Interviewer: The surface this nanobody covers on acyl carrier protein from Eubacteriales is made of helices and their connecting loops, with both charged and hydrophobic side chains.

The target sequence is: MILAKIKKIVDQQFIYEGELNERTKVIDDLGADSLDIPVMVNAIEDEFAIAISNEELFKIRTIGDLMNIIQDKIPEGMNYGKC

The starting nanobody is: EVQLVESGGGLVQPGGSLRLSCAASGFTISDYSMSWVRQAPGKGLEWIGRIRRGDRINYNPSLKSLVTISRDNSKNTLYLQMNSLRAEDTATYYCARSEPLTEDWYYELAYAPVYWGQGTTVTVSS

Computed backbone of the complex, before any changes:
Amino acid sequence: MILAKIKKIVDQQFIYEGELNERTKVIDDLGADSLDIPVMVNAIEDEFAIAISNEELFKIRTIGDLMNIIQDKIPEGMNYGKC
Amino acid sequence: EVQLVESGGGLVQPGGSLRLSCAASGFTISDYSMSWVRQAPGKGLEWIGRIRRGDRINYNPSLKSLVTISRDNSKNTLYLQMNSLRAEDTATYYCARSEPLTEDWYYELAYAPVYWGQGTTVTVSS
């Protein structure tokens, strides 16, 4: 599942309260600063073997936004959630 | 002019220890969030940890037992102490100054950039 893989990455980089879900705000809920954004994005690109453009990156407000970008870029039928 | 200069890298044996320094100029390090990040050859960036304005320190949980971040405000210098080094710790280590963001962070990121040092290379020979 895309969210589970994102959660592993987020847990290695952020200290936050509450449940991580698609409504979680990257700035307001995770407290991301200007360094956190490129580090998190690089980890996402590596995990899913994708490239996220600056145009796409700047539209992200929530984890749900990130999930949508990932889903649009991964191959159809890819099994991303077995573990 | 904001400058960050890392030093203290080099060749170290497995199990060894090393302290890296990040000398800052053009700003007072106690006024900002400062971070250590590393990049192993052929790999992406890996966040090590951050020290905030209130001296709260956060670490990557995977590295927490191996590293200690500190700063000496009288020398305007950030430190990274690394212990029990392993071959996988071979990387270029960077210090960085970052800025808080708001919901319009794409605009803020363009006008409030991360300042990076040049990096200092640590090689752990196995």
């Amino acid at each position: 599942m895309i969210l589970a893989k994102i959660k592993k990455i987020v847990d290695q980089q952020f200290i936050y309260e509450g449940e991580l879900n698609e409504r979680t705000k990257v700035i307001d809920d995770l407290g991301a600063d200007s360094l956190d954004i490129p580090v998190m994005v690089n980890a996402i690109e590596d995990e899913f073997a994708i490239a996220i453009s600056n145009e796409e990156l700047f539209k992200i407000r929530t984890i749900g936004d990130l999930m949508n970008i990932i889903q649009d870029k991964i191959p159809e039928g890819m099994n991303y959630g077995k573990c | 002019e904001v400058q960050l200069v890392e030093s203290g890298g080099g060749l170290v044996q497995p199990g060894g220890s090393l302290r890296l320094s990040c000398a800052a100029s053009g700003f007072t390090i106690s006024d900002y969030s400062m971070s250590w990040v590393r990049q192993a050859p052929g790999k992406g960036l890996e966040w090590i940890g951050r020290i905030r304005r209130g001296d709260r320190i956060n670490y990557n949980p995977s590295l927490k037992s191996l590293v200690t971040i500190s700063r000496d405000n009288s020398k305007n210098t950030l430190y990274l102490q690394m212990n029990s080094l392993r071959a996988e710790d071979t990387a270029t280590y960077y210090c960085a100054r970052s800025e808080p963001l708001t919901e319009d962070w794409y605009y803020e990121l363009a006008y409030a950039p991360v300042y990076w040092g040049q990096g200092t290379t640590v090689t752990v020979s196995s």

How are substitutions judged?

Designer: Each round is compared with the reference, the best design so far. All structures and outcomes are computed predictions about the interface, not measurements. Residues are numbered sequentially along each chain, not by an antibody scheme.

Interviewer: What does P113V do in CDR3?

Designer: Predicted binding is about unchanged, so the starting design remains the reference. The proline has no stable contact, and valine only grazes the target's Ser34.

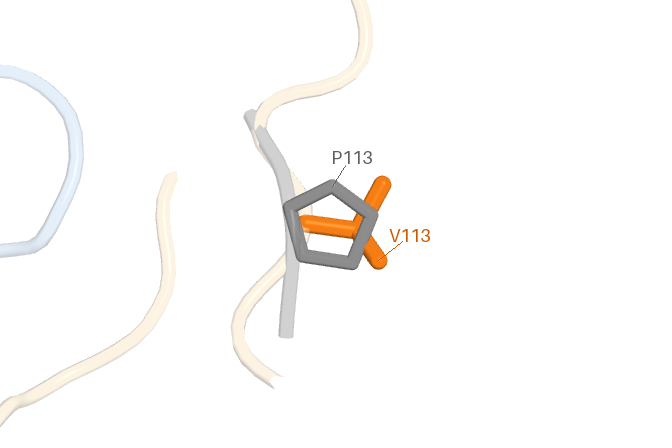
P113V is shown with no target residue in range; close-ups colour old side chains gray, new ones orange and target residues blue. Here and below, any dashes link polar atoms that lie close in one sampled model; the text follows the consensus of the predictions, so the two can differ.

Interviewer: And L101H/E103R?

Designer: Predicted affinity decreases, and the pair is dropped. The binder's Leu101 rests against the target's Ile27, Asp33, Ser34 and Ile37, while Glu103 lies near the like-charged target Asp28. The variant cannot be placed reliably, so its contacts are unknown. Polar histidine may suit the isoleucines poorly, but either substitution could be responsible.

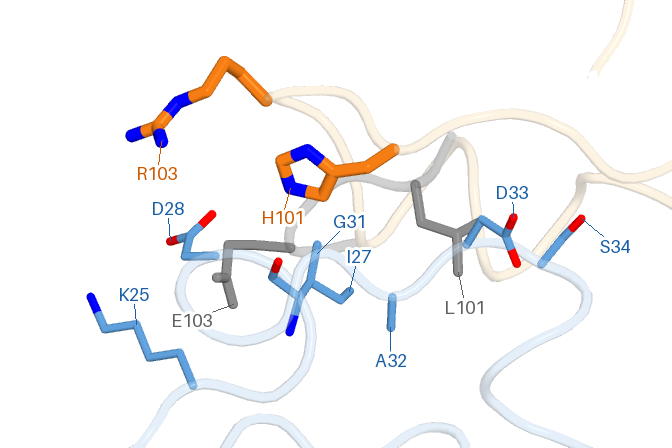
L101H/E103R is shown near target residues including Ile27, Asp28, Asp33 and Ser34.

Interviewer: What about L109G/A112L?

Designer: Predicted affinity increases, making this the reference. Glycine gives up Leu109's contact with the target's Ser34. Leu112, where alanine only brushed that serine, packs against it and the target's Pro38 and Phe58. The binder's Tyr106 also gains contacts, while Trp105 loses some. Hydrophobic bulk may be better placed at 112, though the two effects cannot be separated.

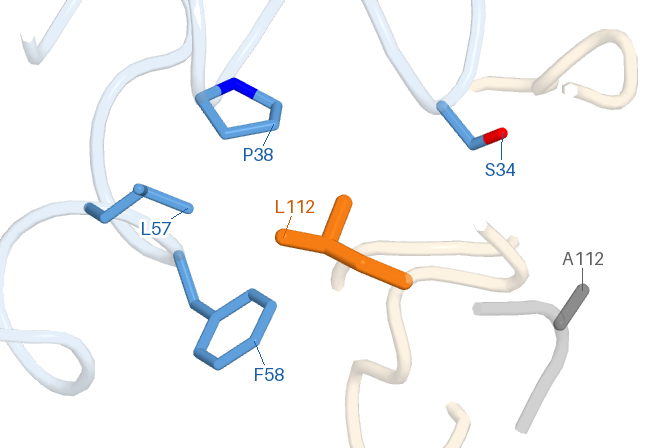
A112L is shown with target Ser34, Pro38, Leu57 and Phe58, the old binder overlaid on the new pose.

Interviewer: How does I57T fare in CDR2?

Designer: Predicted affinity holds level, and isoleucine stays. Neither side chain keeps any contact with the target, which probably explains the indifference.

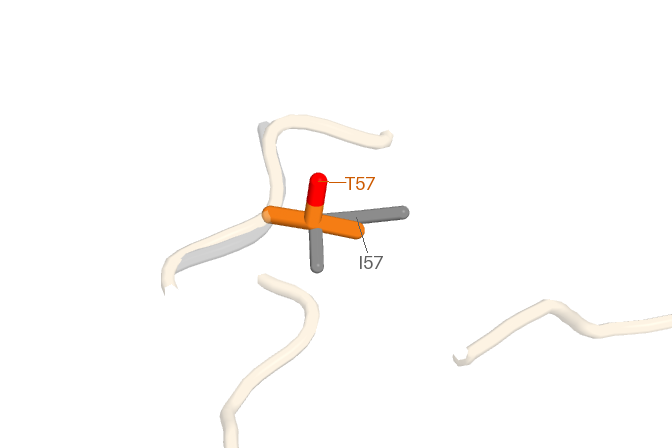
I57T is shown with the old binder overlaid on the new pose and no target residue nearby.

Interviewer: What comes of N58D/Y111P?

Designer: It is a better predicted binder and becomes the reference. In CDR2, Asp58 lies against the target's Ile15, as asparagine did. In CDR3, proline loses the tyrosine's faint touch on the target's Phe58, and neighbouring Leu112 trades Phe58 for the target's Ile37. Proline may reshape the loop, but the contacts give no clear explanation.

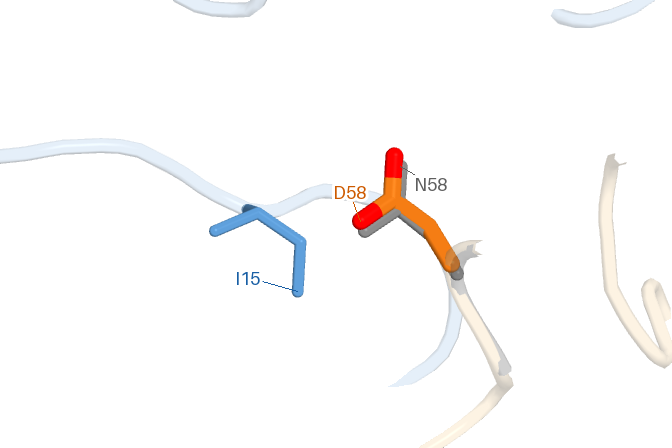
N58D is shown beside the target's Ile15.

Interviewer: And A110S/P113T?

Designer: There is no appreciable predicted change, so neither is kept. Serine skims the target's Phe58 as alanine did. Pro113 by now hydrogen-bonds through its backbone to the target's Ser34, and threonine preserves that bond, though not the packing.

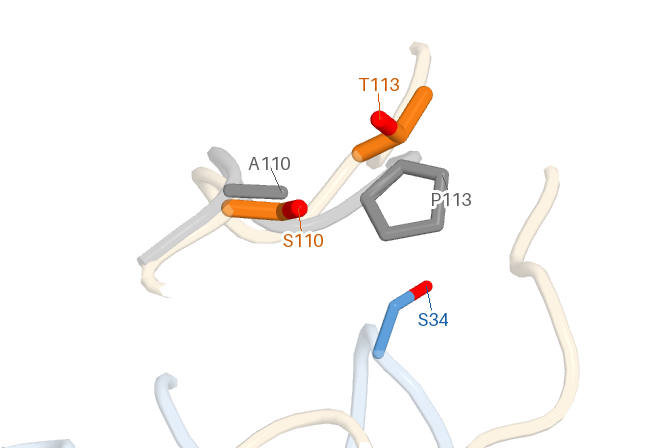
A110S/P113T is shown with the target's Ser34.

Interviewer: What happens with E99P/Y106W?

Designer: Predicted affinity falls sharply, and the reference stands. Glu99 bonds through its backbone to the target's Ser34. Tyr106 nestles among the target's Ile27, Phe58, Ile60 and Arg61, hydrogen-bonding to the Ile60 backbone. The variant has no trustworthy pose, so explanations are tentative: proline restricts the backbone and removes its amide hydrogen, while tryptophan may be too bulky.

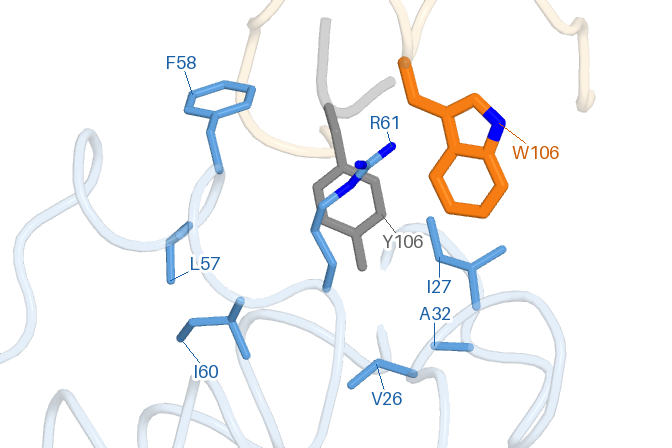
Y106W is overlaid on the earlier pose, near target residues including Ile27, Phe58, Ile60 and Arg61.

Interviewer: What does R50I do in CDR2?

Designer: It brings a large predicted loss, so arginine stays. Arg50 forms salt bridges with the target's Asp33 and Asp36, whereas isoleucine scarcely reaches Asp33. This lone substitution suggests that the acidic pair needs a long, positively charged partner. Some framework contacts with the target's Val39 and Gln12 disappear too.

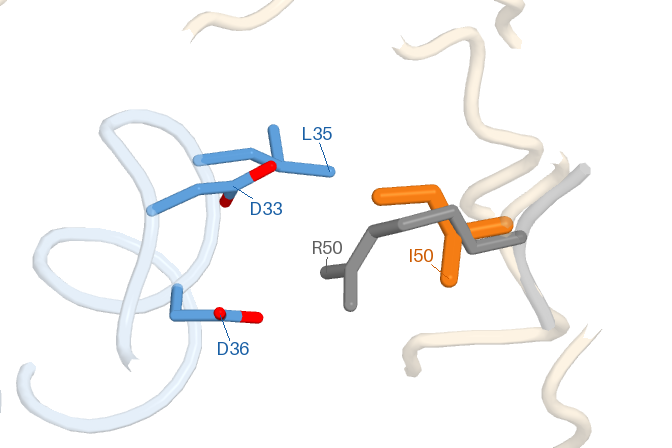
R50I is shown with target Asp33, Leu35 and Asp36.

Interviewer: How about S35Y/S98N?

Designer: Predicted binding is reduced, and both serines stay. In CDR1, Tyr35 turns a light touch on the target's Leu35 into packing, also reaching its Val39 and Asp36. In CDR3, Asn98 exchanges a hydrogen bond to the target's Asp33 for bonds to Ser34, Leu35 and Asp36. However, the binder's Val37 and Leu45 lose hydrophobic contacts. The larger residues may displace framework packing worth more than the added bonds.

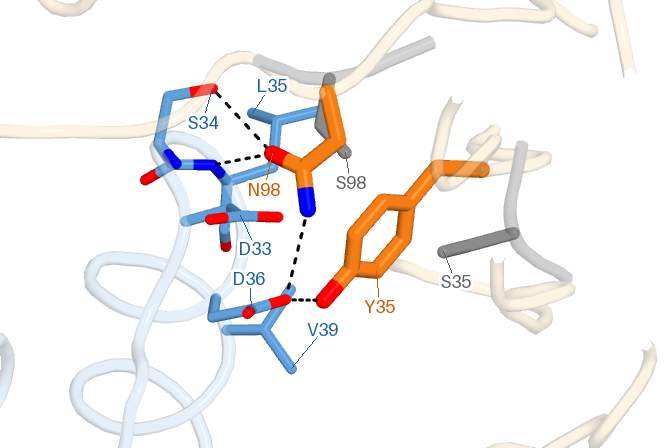
S35Y/S98N is shown with target Asp33, Ser34, Leu35, Asp36 and Val39.

Interviewer: And E108S in CDR3?

Designer: Predicted affinity rises, and Ser108 joins the reference. Glutamate had no lasting contact, and serine just brushes the target's Phe58, but the binder's Leu101 and Trp105 both gain packing on the target's Ile37. The benefit may be indirect, with a small neutral residue letting the loop settle.

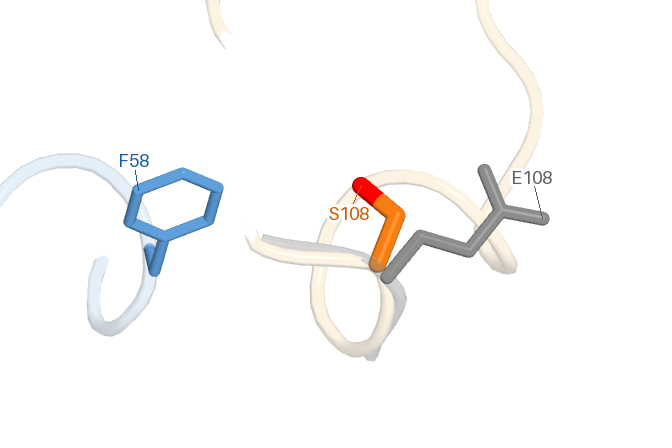
E108S is shown beside the target's Phe58.

Interviewer: What is the result of R50H/A96F/V114Y?

Designer: This is a much poorer predicted binder and is set aside. His50 loses the salt bridges and only grazes the target's Asp36. In CDR3, Ala96 and Val114 both packed against the target's Leu35, and neither aromatic replacement does. Losing arginine could be enough, judging by R50I, so the cost of the added bulk is uncertain.

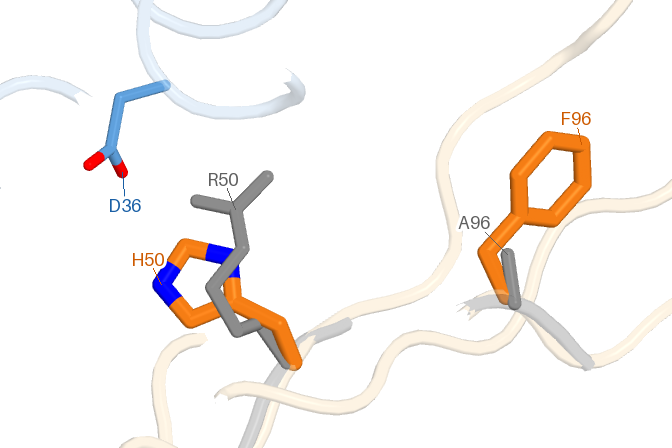
R50H/A96F is shown with target Asp36, the old binder overlaid on the new pose.

Interviewer: What about Y106P/G109L?

Designer: Predicted binding is greatly reduced, so neither carries forward. Pro106 still meets the target's Phe58 and Arg61, but lacks tyrosine's contacts with Ile27 and Ile60, including the hydrogen bond. Leu109 leans on Phe58, which glycine hardly touched. The missing tyrosine seems the likelier cause, though this round does not isolate it.

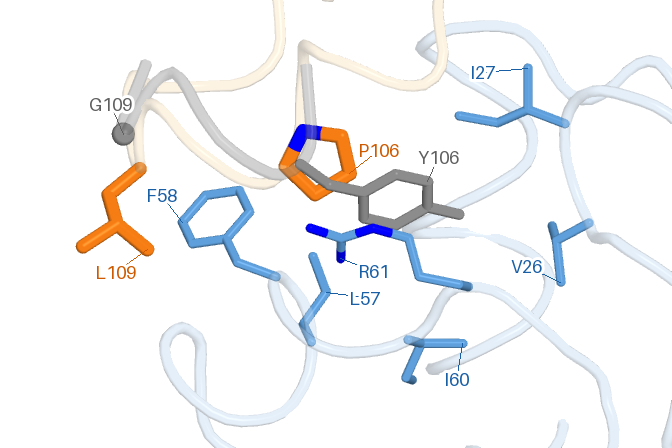
Y106P/G109L is shown near target residues including Ile27, Phe58, Ile60 and Arg61.

Interviewer: How does I29L fare in CDR1?

Designer: Predicted binding is essentially unchanged, as is the reference. Neither isomer engages the target. A salt bridge from the binder's Glu103 to the target's Arg61 disappears without evident cost.

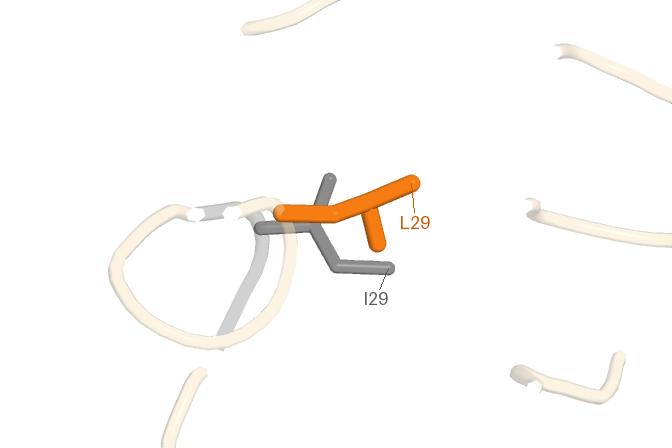
I29L is shown with no target residue close enough to draw.

Interviewer: And W105S in CDR3?

Designer: Predicted affinity falls, so tryptophan is retained. Its broad ring covers the target's Ile37, Leu57 and Phe58, while serine makes no steady contact. The binder's Tyr106 picks up Ile37 and Leu57 but lets go of the target's Ile60, suggesting that one aromatic ring cannot do the work of both.

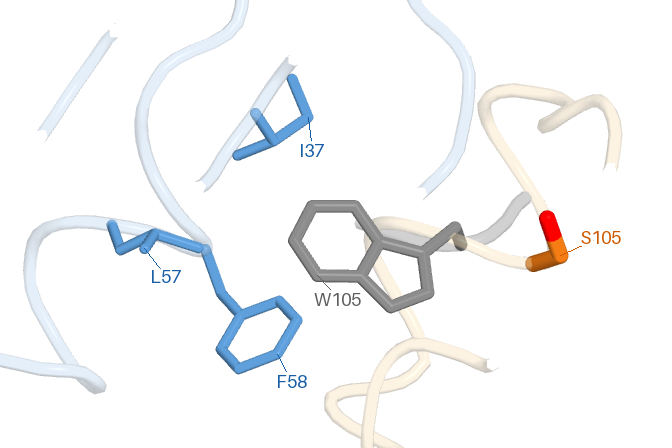
W105S is shown with target Ile37, Leu57 and Phe58.

Interviewer: What does I29L/Y107E/P113V do?

Designer: Predicted binding is improved, and all three enter the reference. Tyr107 packed against and hydrogen-bonded to the target's Arg61, and Glu107 forms a salt bridge with it instead. Leu29 makes no contact, and Val113 keeps the backbone bond to the target's Ser34. Since I29L and P113V were each neutral alone, the charge pairing is the likeliest contributor, although P113V was assessed in an earlier design.

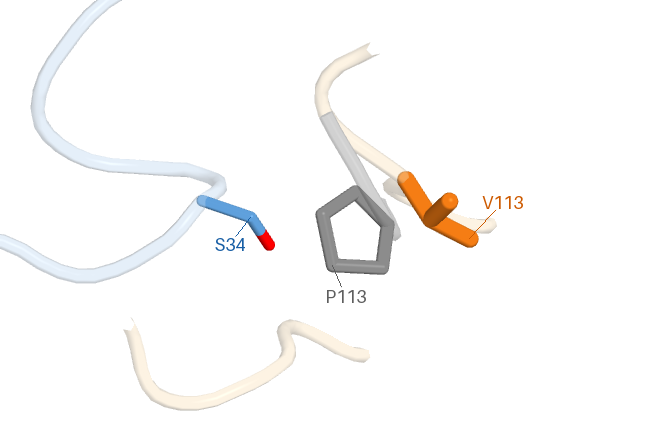
P113V is shown beside the target's Ser34.

Interviewer: What happens with E103Y/Y106Q?

Designer: Predicted affinity decreases steeply, and the pair is discarded. Tyr103 still lies against the target's Asp28, but loses glutamate's bond to that residue's backbone and the salt bridge with the target's Arg61. Gln106 keeps the hydrogen bond to the target's Ile60 while losing packing on Ile27, Phe58 and Ile60. That bond apparently cannot compensate for the combined losses.

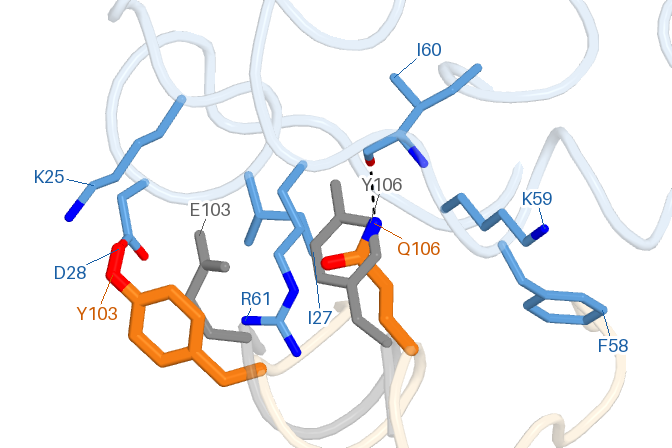
E103Y/Y106Q is shown near target residues including Ile27, Asp28, Phe58, Ile60 and Arg61.

Interviewer: And R50Y/A96K?

Designer: The predicted loss is large, and the reference holds. Tyr50 hydrogen-bonds to the target's Asp33 and Asp36 in place of arginine's salt bridges, and Lys96 loses alanine's contact with the target's Leu35. The binder's Arg52 now pairs with Asp36, without rescuing the design. Neutral bonds may be a weak replacement for charge at 50, and lysine may be unwelcome beside a leucine.

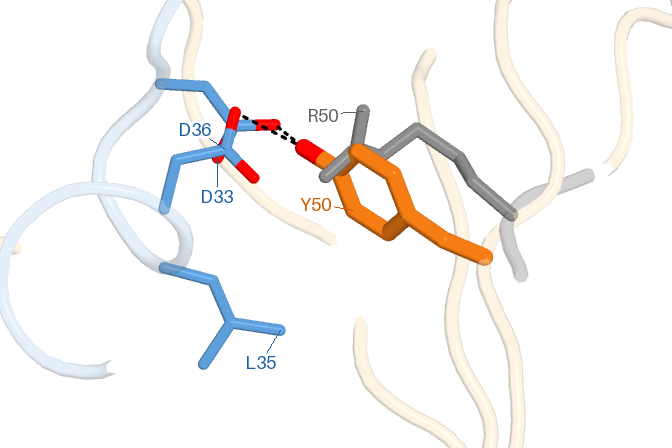
R50Y is shown with target Asp33, Leu35 and Asp36.

Interviewer: How about Y59F/L101F/V113I?

Designer: It is a far poorer predicted binder and is not kept. Phe59 in CDR2 loses a marginal contact with the target's Ile15, Phe101 meets the same target residues as leucine, and Ile113 retains the backbone bond. The binder's Trp105 does lose the target's Ile37 and Leu57, perhaps crowded by Phe101, but the contacts do not fully explain so large a drop.

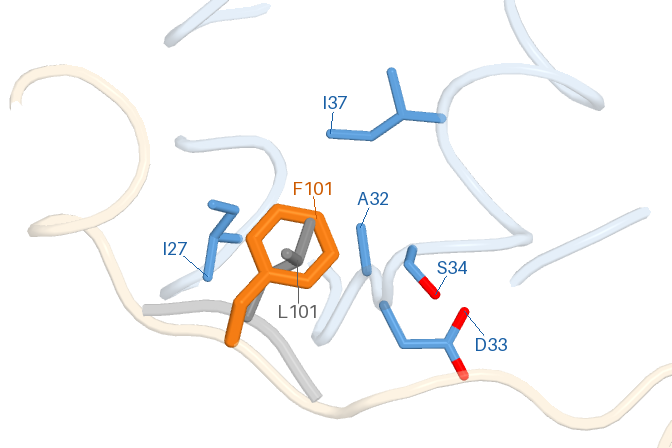
L101F is shown with target Ile27, Ala32, Asp33, Ser34 and Ile37.

Interviewer: What comes of E99Y/E107D?

Designer: Predicted affinity stays about the same, so the reference remains. Tyr99 keeps the backbone bonds to the target's Ser34 and adds packing there, though the binder's Val113 loses its bond to that serine. Asp107 preserves the salt bridge with the target's Arg61. Both substitutions seem to conserve what matters at their positions.

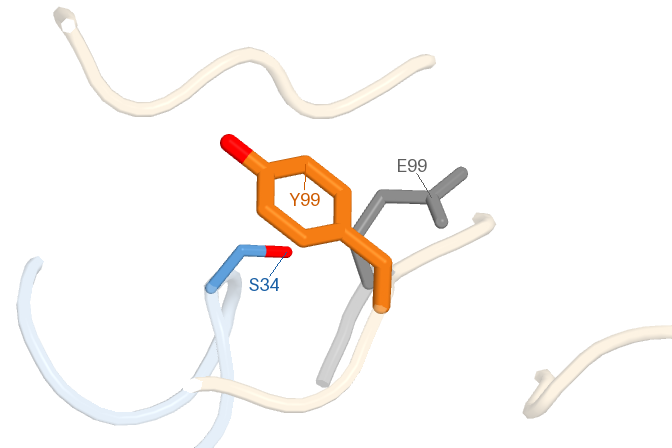
E99Y is shown beside the target's Ser34.

Interviewer: Which design comes out best overall?

Designer: The one carrying I29L/N58D/Y107E/E108S/L109G/Y111P/A112L/P113V. It is a far better predicted binder than the start, with a confidently modelled interface.

Its sequence is: EVQLVESGGGLVQPGGSLRLSCAASGFTLSDYSMSWVRQAPGKGLEWIGRIRRGDRIDYNPSLKSLVTISRDNSKNTLYLQMNSLRAEDTATYYCARSEPLTEDWYESGAPLVVYWGQGTTVTVSS

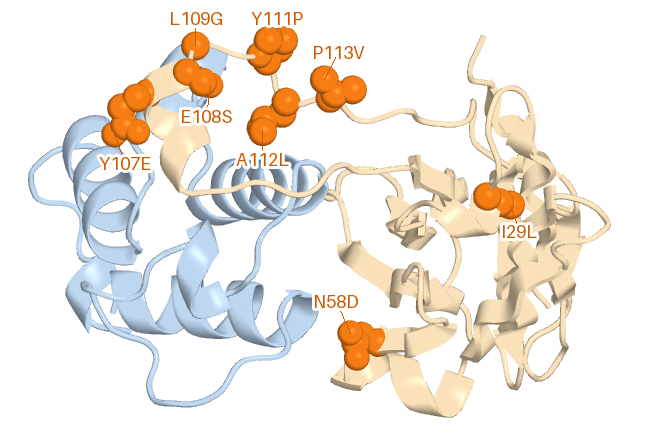
The whole complex is shown with the target pale blue, the binder pale orange and the substituted side chains as orange spheres.

Interviewer: What does this target want from a binder?

Designer: The predictions favor arginine at binder position 50, facing the target's Asp33 and Asp36. In CDR3 they favor Leu101, Trp105, Tyr106 and Leu112 over the hydrophobic surface formed by the target's Ile27, Ile37, Pro38, Leu57 and Phe58, with the tyrosine also bonding to the Ile60 backbone. The target's Arg61 suits acidic partners, Glu103 and either glutamate or aspartate at 107. The target's Ser34 is held by the binder's backbone at 99 and 113, where side chains have some freedom, and small residues suit 108 and 109.

Around the target's Leu35, the predictions favor keeping the binder's compact Ala96, Ser98 and Val114, alongside framework Val37 and Trp116. The clearest things to avoid are removing the charge at 50 and the ring at 105. Combined substitutions also argue, less directly, against replacing Tyr106 or Leu101, putting proline at 99, or adding bulk around the target's Leu35, even when it brings new hydrogen bonds.